# Shaping a Minibinder for a Brevundimonas Regulator

The target is a helix-turn-helix transcriptional regulator from Brevundimonas, possibly a single domain of it. Its site comprises helical surface and adjoining loops, faced by the first two helices of an 89-residue minibinder.

Target sequence: MDVSALRQELGLSLGEFAAKVGLTSRGHMSEIERGLTQPSVRVAIEIEKLSAGRLPAASLNDDVALIEKFRGLQ

Starting binder: SEAEQVKQTLKDFRKLANRILRKYVKAGEDVKSVIKLLKDAASDVVKNLATTPEEKKVAEKQTKKLDKSLALIVASGGDADVAEEEEED

Backbone model:
């Protein structure tokens, strides 16, 4: 599952999806969906919540991935 | 020793945490979520690694150092010179 697939599954426009994950810009949301930029930690966490955990924040944001790798390596 | 391994692991985590938090503070982001994630991760590392009283004491010291460094980074807007962990204790 990727961000675009999640939005399509929920039947949301880019603007509606942006609002649900705490973004004010459709353009920023579009860049995230296309993989041109990563969401911040905050937005990545909101996307994970909206997906009920099916789309992990670690898969969206490299800093989350590093934190989780450290947590899992211990 | 196992306590020394716990200490070193949490020191390494603190260096990572400081770098990540400084990045988002300097970017002007709302850092509540990243701080919570960092503290929750540290708590899980402590739970997994610190099982003896000695290890728990070491983990408590390192957790206090983490809390201090994160607060300093926020208060300074990311400009604080947070010294790397020196051998102590």
């Amino acid at each position: 599952m990727d961000v675009s697939a999640l939005r399509q599954e929920l039947g949301l426009s880019l603007g509606e999806f942006a609002a649900k994950v705490g973004l004010t810009s459709r353009g920023h949301m579009s860049e995230i969906e296309r993989g041109l930029t990563q969401p911040s930690v905050r937005v990545a966490i909101e996307i994970e919540k909206l997906s009920a955990g099916r789309l992990p924040a670690a898969s969206l944001n490299d800093d989350v991935a590093l934190i989780e790798k450290f947590r899992g390596l211990q | 020793s196992e306590a020394e391994q716990v200490k070193q692991t949490l020191k390494d985590f603190r260096k990572l945490a400081n770098r990540i938090l400084r990045k988002y503070v300097k970017a002007g982001e709302d850092v509540k979520s990243v701080i919570k994630l960092l503290k929750d991760a540290a708590s899980d590392v402590v739970k997994n690694l610190a099982t003896t009283p000695e290890e728990k004491k070491v983990a408590e010291k390192q957790t206090k150092k983490l809390d201090k460094s994160l607060a300093l980074i926020v208060a300074s807007g990311g400009d604080a010179d947070v010294a790397e962990e020196e051998e102590e204790d």

The site spans target Ser40 to Ile45 and Asp63 to Gln74. All structures and effects are computed: a prediction model's score, rather than an experiment, settles each outcome. Each round modifies the template, the best design so far. Residues belong to the binder unless assigned to the target.

## Round 1: S33Y

Ser33, in helix 2, rests against target Arg42. The replacement is predicted to weaken binding. Tyrosine reaches further, adding target Ile45 and a hydrogen bond to target Glu46, so extra contacts alone do not ensure a better design.

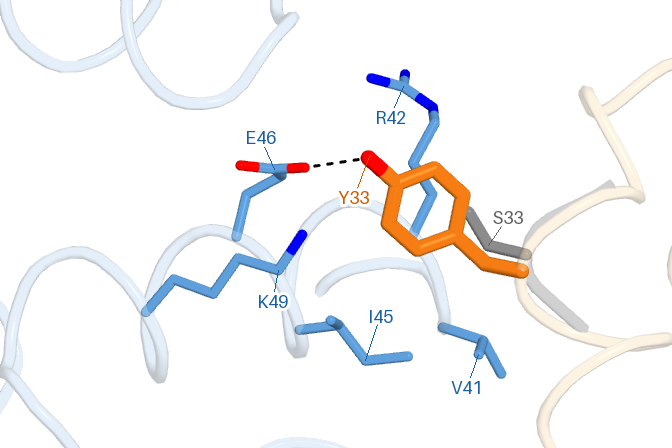
S33Y near target Arg42, Ile45 and Glu46, with the old side chain gray, the new one orange and the target blue. In every panel, a dashed line is a polar contact in that particular model; the text follows the consensus of the predictions, so the two can differ.

## Round 2: V45M

Val45, in helix 2, touches target Gln74. The variant outperforms in silico and becomes the template. Methionine lies against target Phe70 and Arg71, probably because its long, flexible side chain reaches surface that valine cannot. Phe13 also gains target Ile67, although Asp40 loses a backbone hydrogen bond to target Arg71.

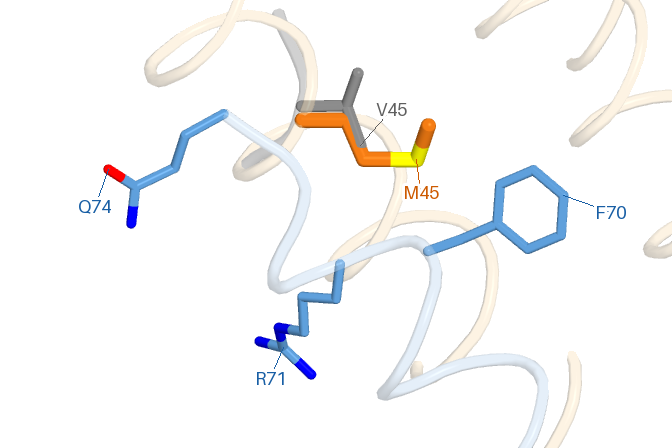
V45M with target Phe70, Arg71 and Gln74.

## Round 3: E29F

Glu29, in a loop, forms a salt bridge with target Arg42. This replacement is predicted to weaken binding sharply. Phenylalanine finds no lasting partner, and Tyr24 loses its hydrogen bond to target Asp63. Removing a negative charge beside the arginine is a likely cost.

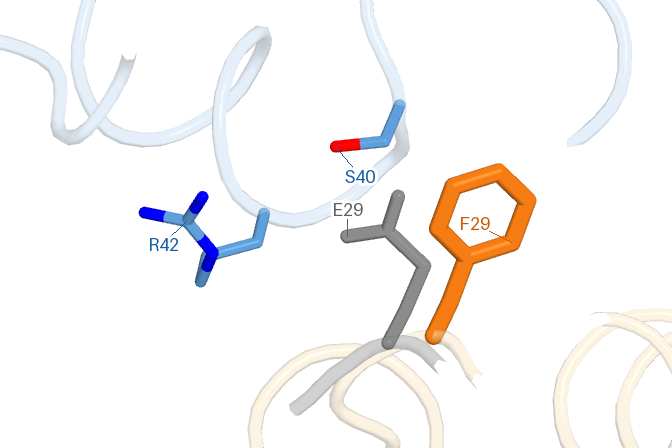
E29F with target Ser40 and Arg42.

## Round 4: E29Q + S33P + L49Q

Glu29 and Ser33 both meet target Arg42, while Leu49, in helix 2, touches target Gln74. The combination is far inferior by the score. Pro33 and Gln49 keep their partners, but neutral Gln29 only grazes target Ser40. Either the missing salt bridge or proline's strain on the helix could contribute.

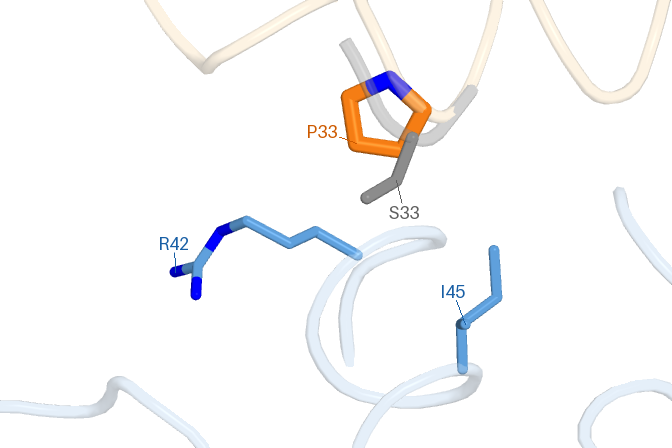
S33P with target Arg42 and Ile45.

## Round 5: N18A + L38I + K68L

Leu38, in helix 2, contacts target Ile67; Asn18 and Lys68, in helices 1 and 3, have no stable target partners. Predicted binding is essentially unchanged, and the template stays. Ile38 only brushes target Ile67, suggesting some tolerance here, while Ala18 and Leu68 remain off the interface.

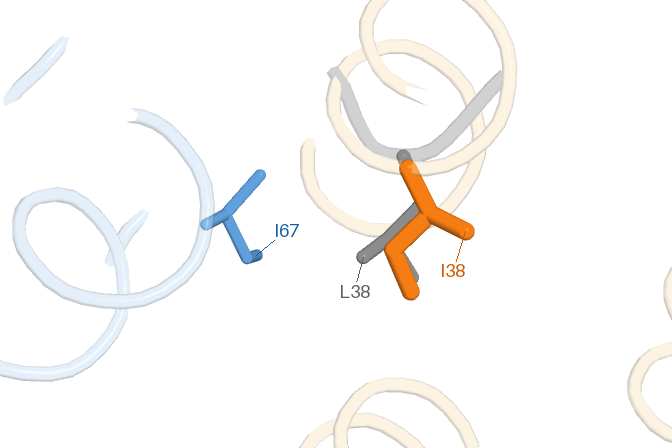
L38I with target Ile67.

## Round 6: L37F

Leu37, in helix 2, sits against target Val64 and Ile67. The variant underperforms badly in silico. Phenylalanine adds target Val41 and Ile45, but Val34, Ala41 and Leu49 lose contacts. The larger ring may shift how the whole helix sits.

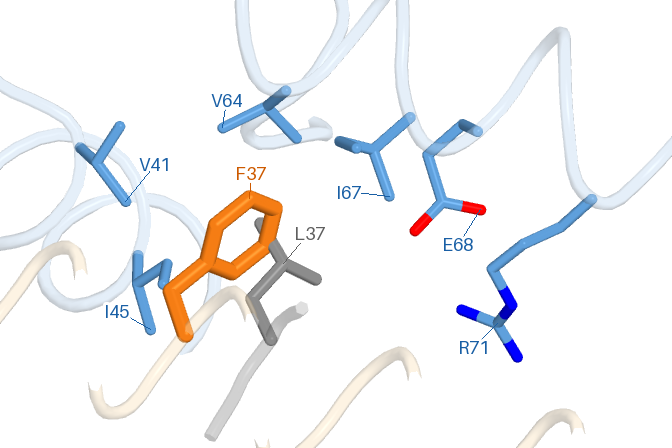
L37F among target Val41, Ile45, Val64 and Ile67.

## Round 7: F13M + D40S + D44W

Phe13, in helix 1, contacts target Ile67 and Phe70. In helix 2, Asp40 grazes target Arg71 and Asp44 forms a salt bridge with it. Together the replacements are predicted to weaken binding greatly. Met13 retains only target Phe70, Ser40 loses contact, and Trp44 touches the arginine without pairing its charge. These losses cannot be weighed separately.

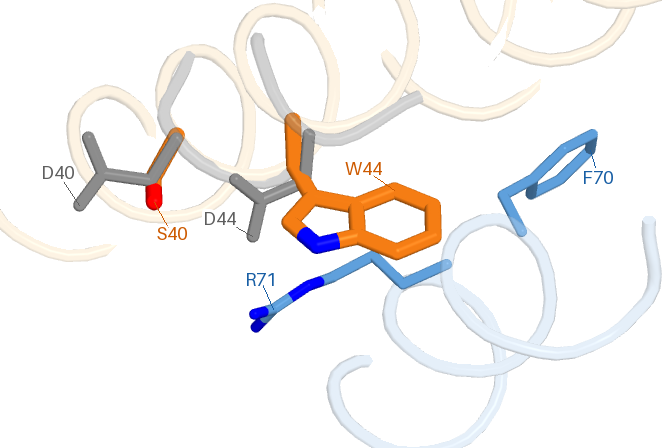
D44W and D40S with target Phe70 and Arg71.

## Round 8: F13A

Phe13 spans target Ile67 and Phe70. By the score, alanine is far inferior. It touches only the target's Phe70, which Asp12 no longer meets. A methyl group presumably leaves this hydrophobic patch underfilled.

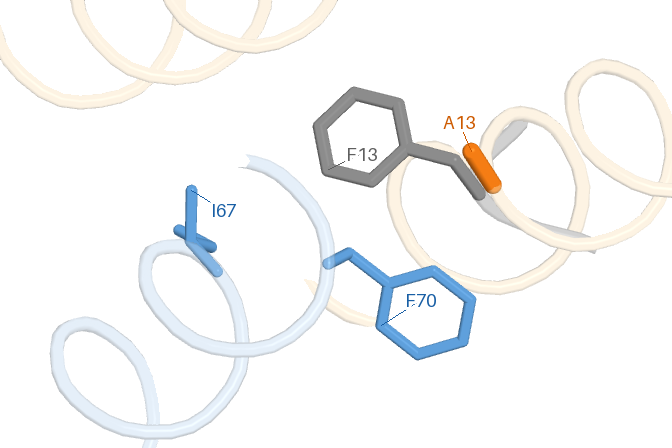
F13A with target Ile67 and Phe70.

## Round 9: K23N

Lys23, in helix 1, pairs with target Asp63. The variant underperforms in silico. Short, neutral asparagine makes no persistent contact, and Tyr24 also loses its bond to that aspartate, suggesting that a positive partner there matters.

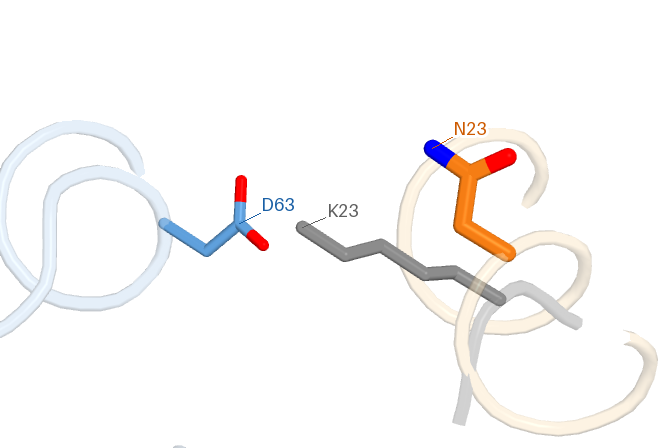
K23N with target Asp63.

## Round 10: D40Q + I73L + E85I

Asp40 only skims target Arg71; Ile73 and Glu85, in helices 3 and 4, lack steady target contacts. This set is predicted to strengthen binding and becomes the template. Gln40 still just skims the arginine, and the others remain off the interface, so the contacts do not explain the gain.

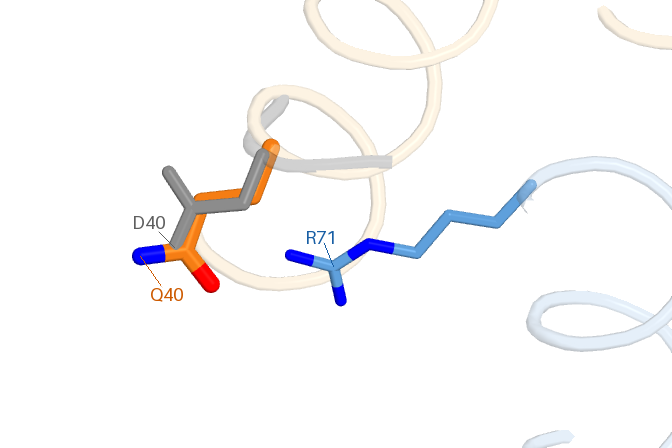
D40Q with target Arg71.

## Round 11: M45V

Met45 lies against target Phe70 and Arg71. Restoring valine is predicted to weaken binding substantially. Valine keeps only the target's Phe70, and Phe13 loses target Ile67. The reversal supports the inference from round 2 that this position needs reach.

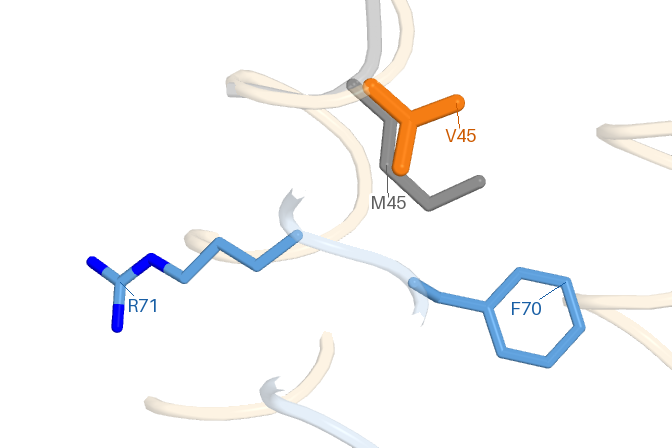
M45V with target Phe70 and Arg71.

## Round 12: D12N + E29S + A41M

Asp12, in helix 1, touches target Phe70, Glu29 now grazes target Ser40, and Ala41, in helix 2, meets target Arg71. The combination falls far below the template in silico. Asn12 barely reaches its partner, Ser29 has none, and Met41 spreads across target Ile67, Glu68 and Arg71. Crowding at position 41 is one possible cause among several.

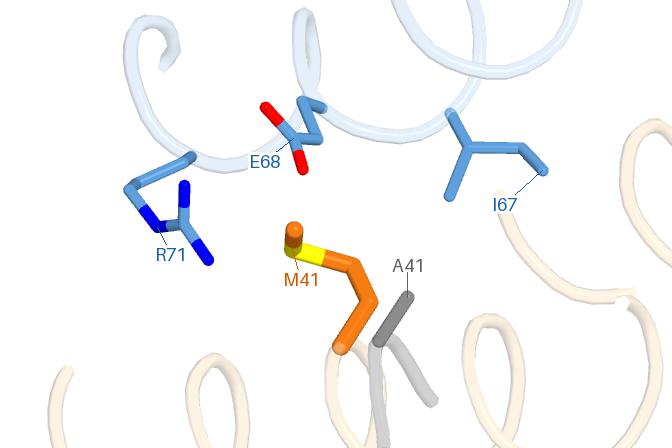
A41M with target Ile67, Glu68 and Arg71.

## Round 13: D12S + F13Y + E29Q

Asp12 contacts target Phe70, Phe13 covers target Ile67 and Phe70, and Glu29 brushes target Ser40. The result is much inferior by the score. Ser12 and Gln29 preserve their contacts, but Tyr13 loses target Ile67, and Asn48 loses hydrogen bonds to the target backbone. Tyrosine's hydroxyl may suit the hydrophobic patch poorly, though its effect is not isolated.

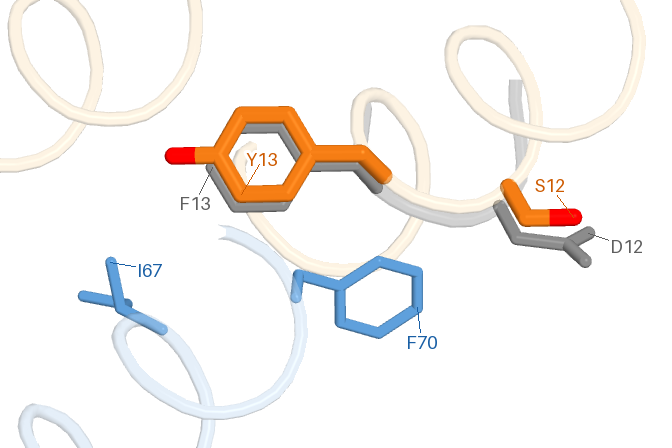
F13Y and D12S with target Ile67 and Phe70.

## Round 14: L37I

Leu37 rests on target Val64 and Ile67. Its isomer is predicted to weaken binding severely. Isoleucine trades target Val64 for target Val41 and Ile45, and Asn48 loses its bonds to the target backbone. Since phenylalanine also underperforms, leucine's shape seems to matter beyond its hydrophobicity.

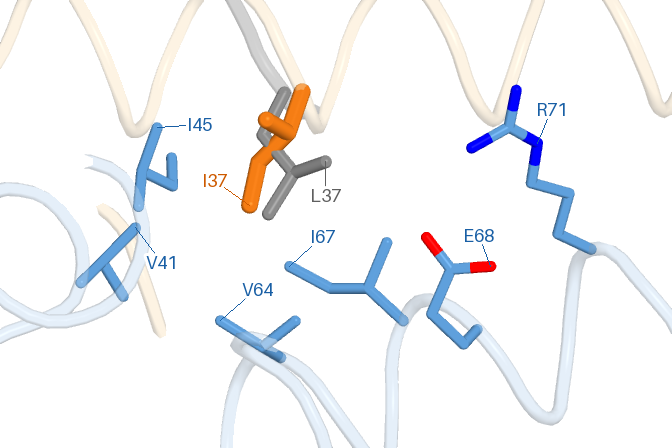
L37I among target Val41, Ile45, Val64 and Ile67.

## Round 15: K23H

Lys23 makes a salt bridge with target Asp63. Histidine underperforms by a wide margin in silico. Shorter and mostly uncharged, it holds no target contact, and Tyr24 again loses the aspartate. As with asparagine, the missing charge pair is a plausible cause.

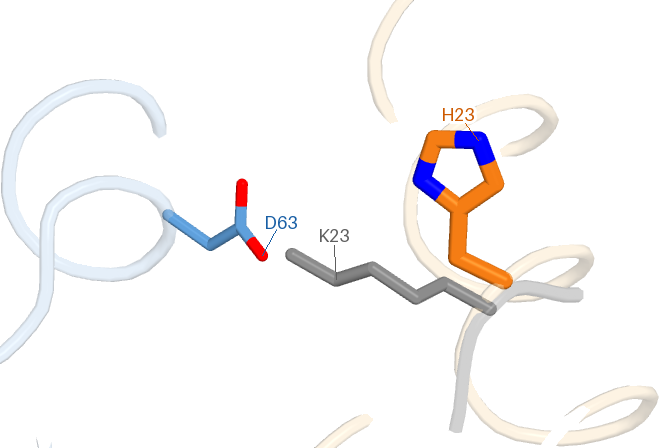
K23H with target Asp63.

## Round 16: Y24E

Tyr24, in helix 1, lies against target Ser40 and Val41 and hydrogen-bonds to target Asn61 and Asp63. The variant is superior by the score and becomes the template. Glutamate keeps the packing and hydrogen-bonds to the backbone of target Val41 and Arg42; a carboxylate likely suits the amide groups at the start of that helix. Glu29 gains a hydrogen bond to target Ser40, and Arg19 takes over from Lys23 as the partner of target Asp63.

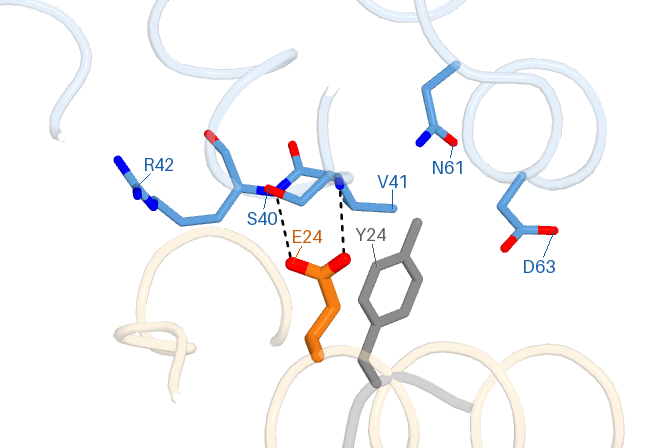
Y24E with target Ser40, Val41, Arg42, Asn61 and Asp63.

## Round 17: A41P

Ala41 touches target Arg71 from within helix 2. A large weakening of binding is predicted. Proline adds target Ile67, but Asp44 and Asn48 lose contacts with target Arg71. Lacking an amide hydrogen, proline probably distorts the helix that presents them.

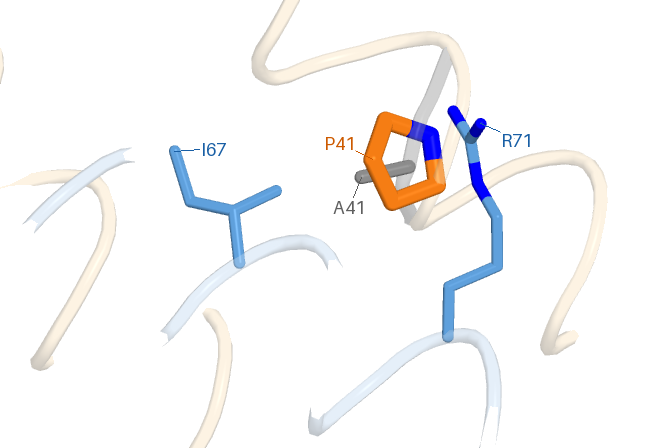
A41P with target Ile67 and Arg71.

## What the target wants

The best design comes from round 16 and carries Y24E + D40Q + V45M + I73L + E85I. It is far superior to the start by the score, and its interface is predicted with confidence.

Final binder: SEAEQVKQTLKDFRKLANRILRKEVKAGEDVKSVIKLLKQAASDMVKNLATTPEEKKVAEKQTKKLDKSLALLVASGGDADVAEIEEED

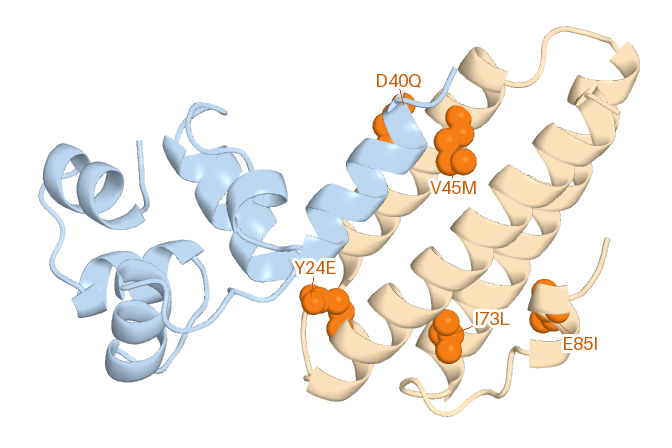
The final complex, with the target pale blue, the binder pale orange and side chains that differ from the start as orange spheres.

The predictions favor a closely fitted hydrophobic center: phenylalanine at binder position 13 over target Ile67 and Phe70, leucine at 37 against target Ile45, Val64 and Ile67, and long, flexible methionine at 45 on target Phe70. Leu16 and Ile20 also line this surface, though neither is tested.

Around that center, they favor complementary polar groups: Glu24 at the backbone of target Val41 and Arg42, Glu29 beside target Arg42, and a positive side chain, Lys23 or Arg19, for target Asp63. Asp44 pairs with target Arg71, although its role is never isolated.

The predictions argue against aromatic bulk at binder positions 29, 33 and 37, isoleucine at 37, smaller residues at 13 and 45, asparagine or histidine at 23, and proline in helix 2. Position 41 appears best left as alanine. Across these rounds, suitable shape and charge seem to count for more than added contacts.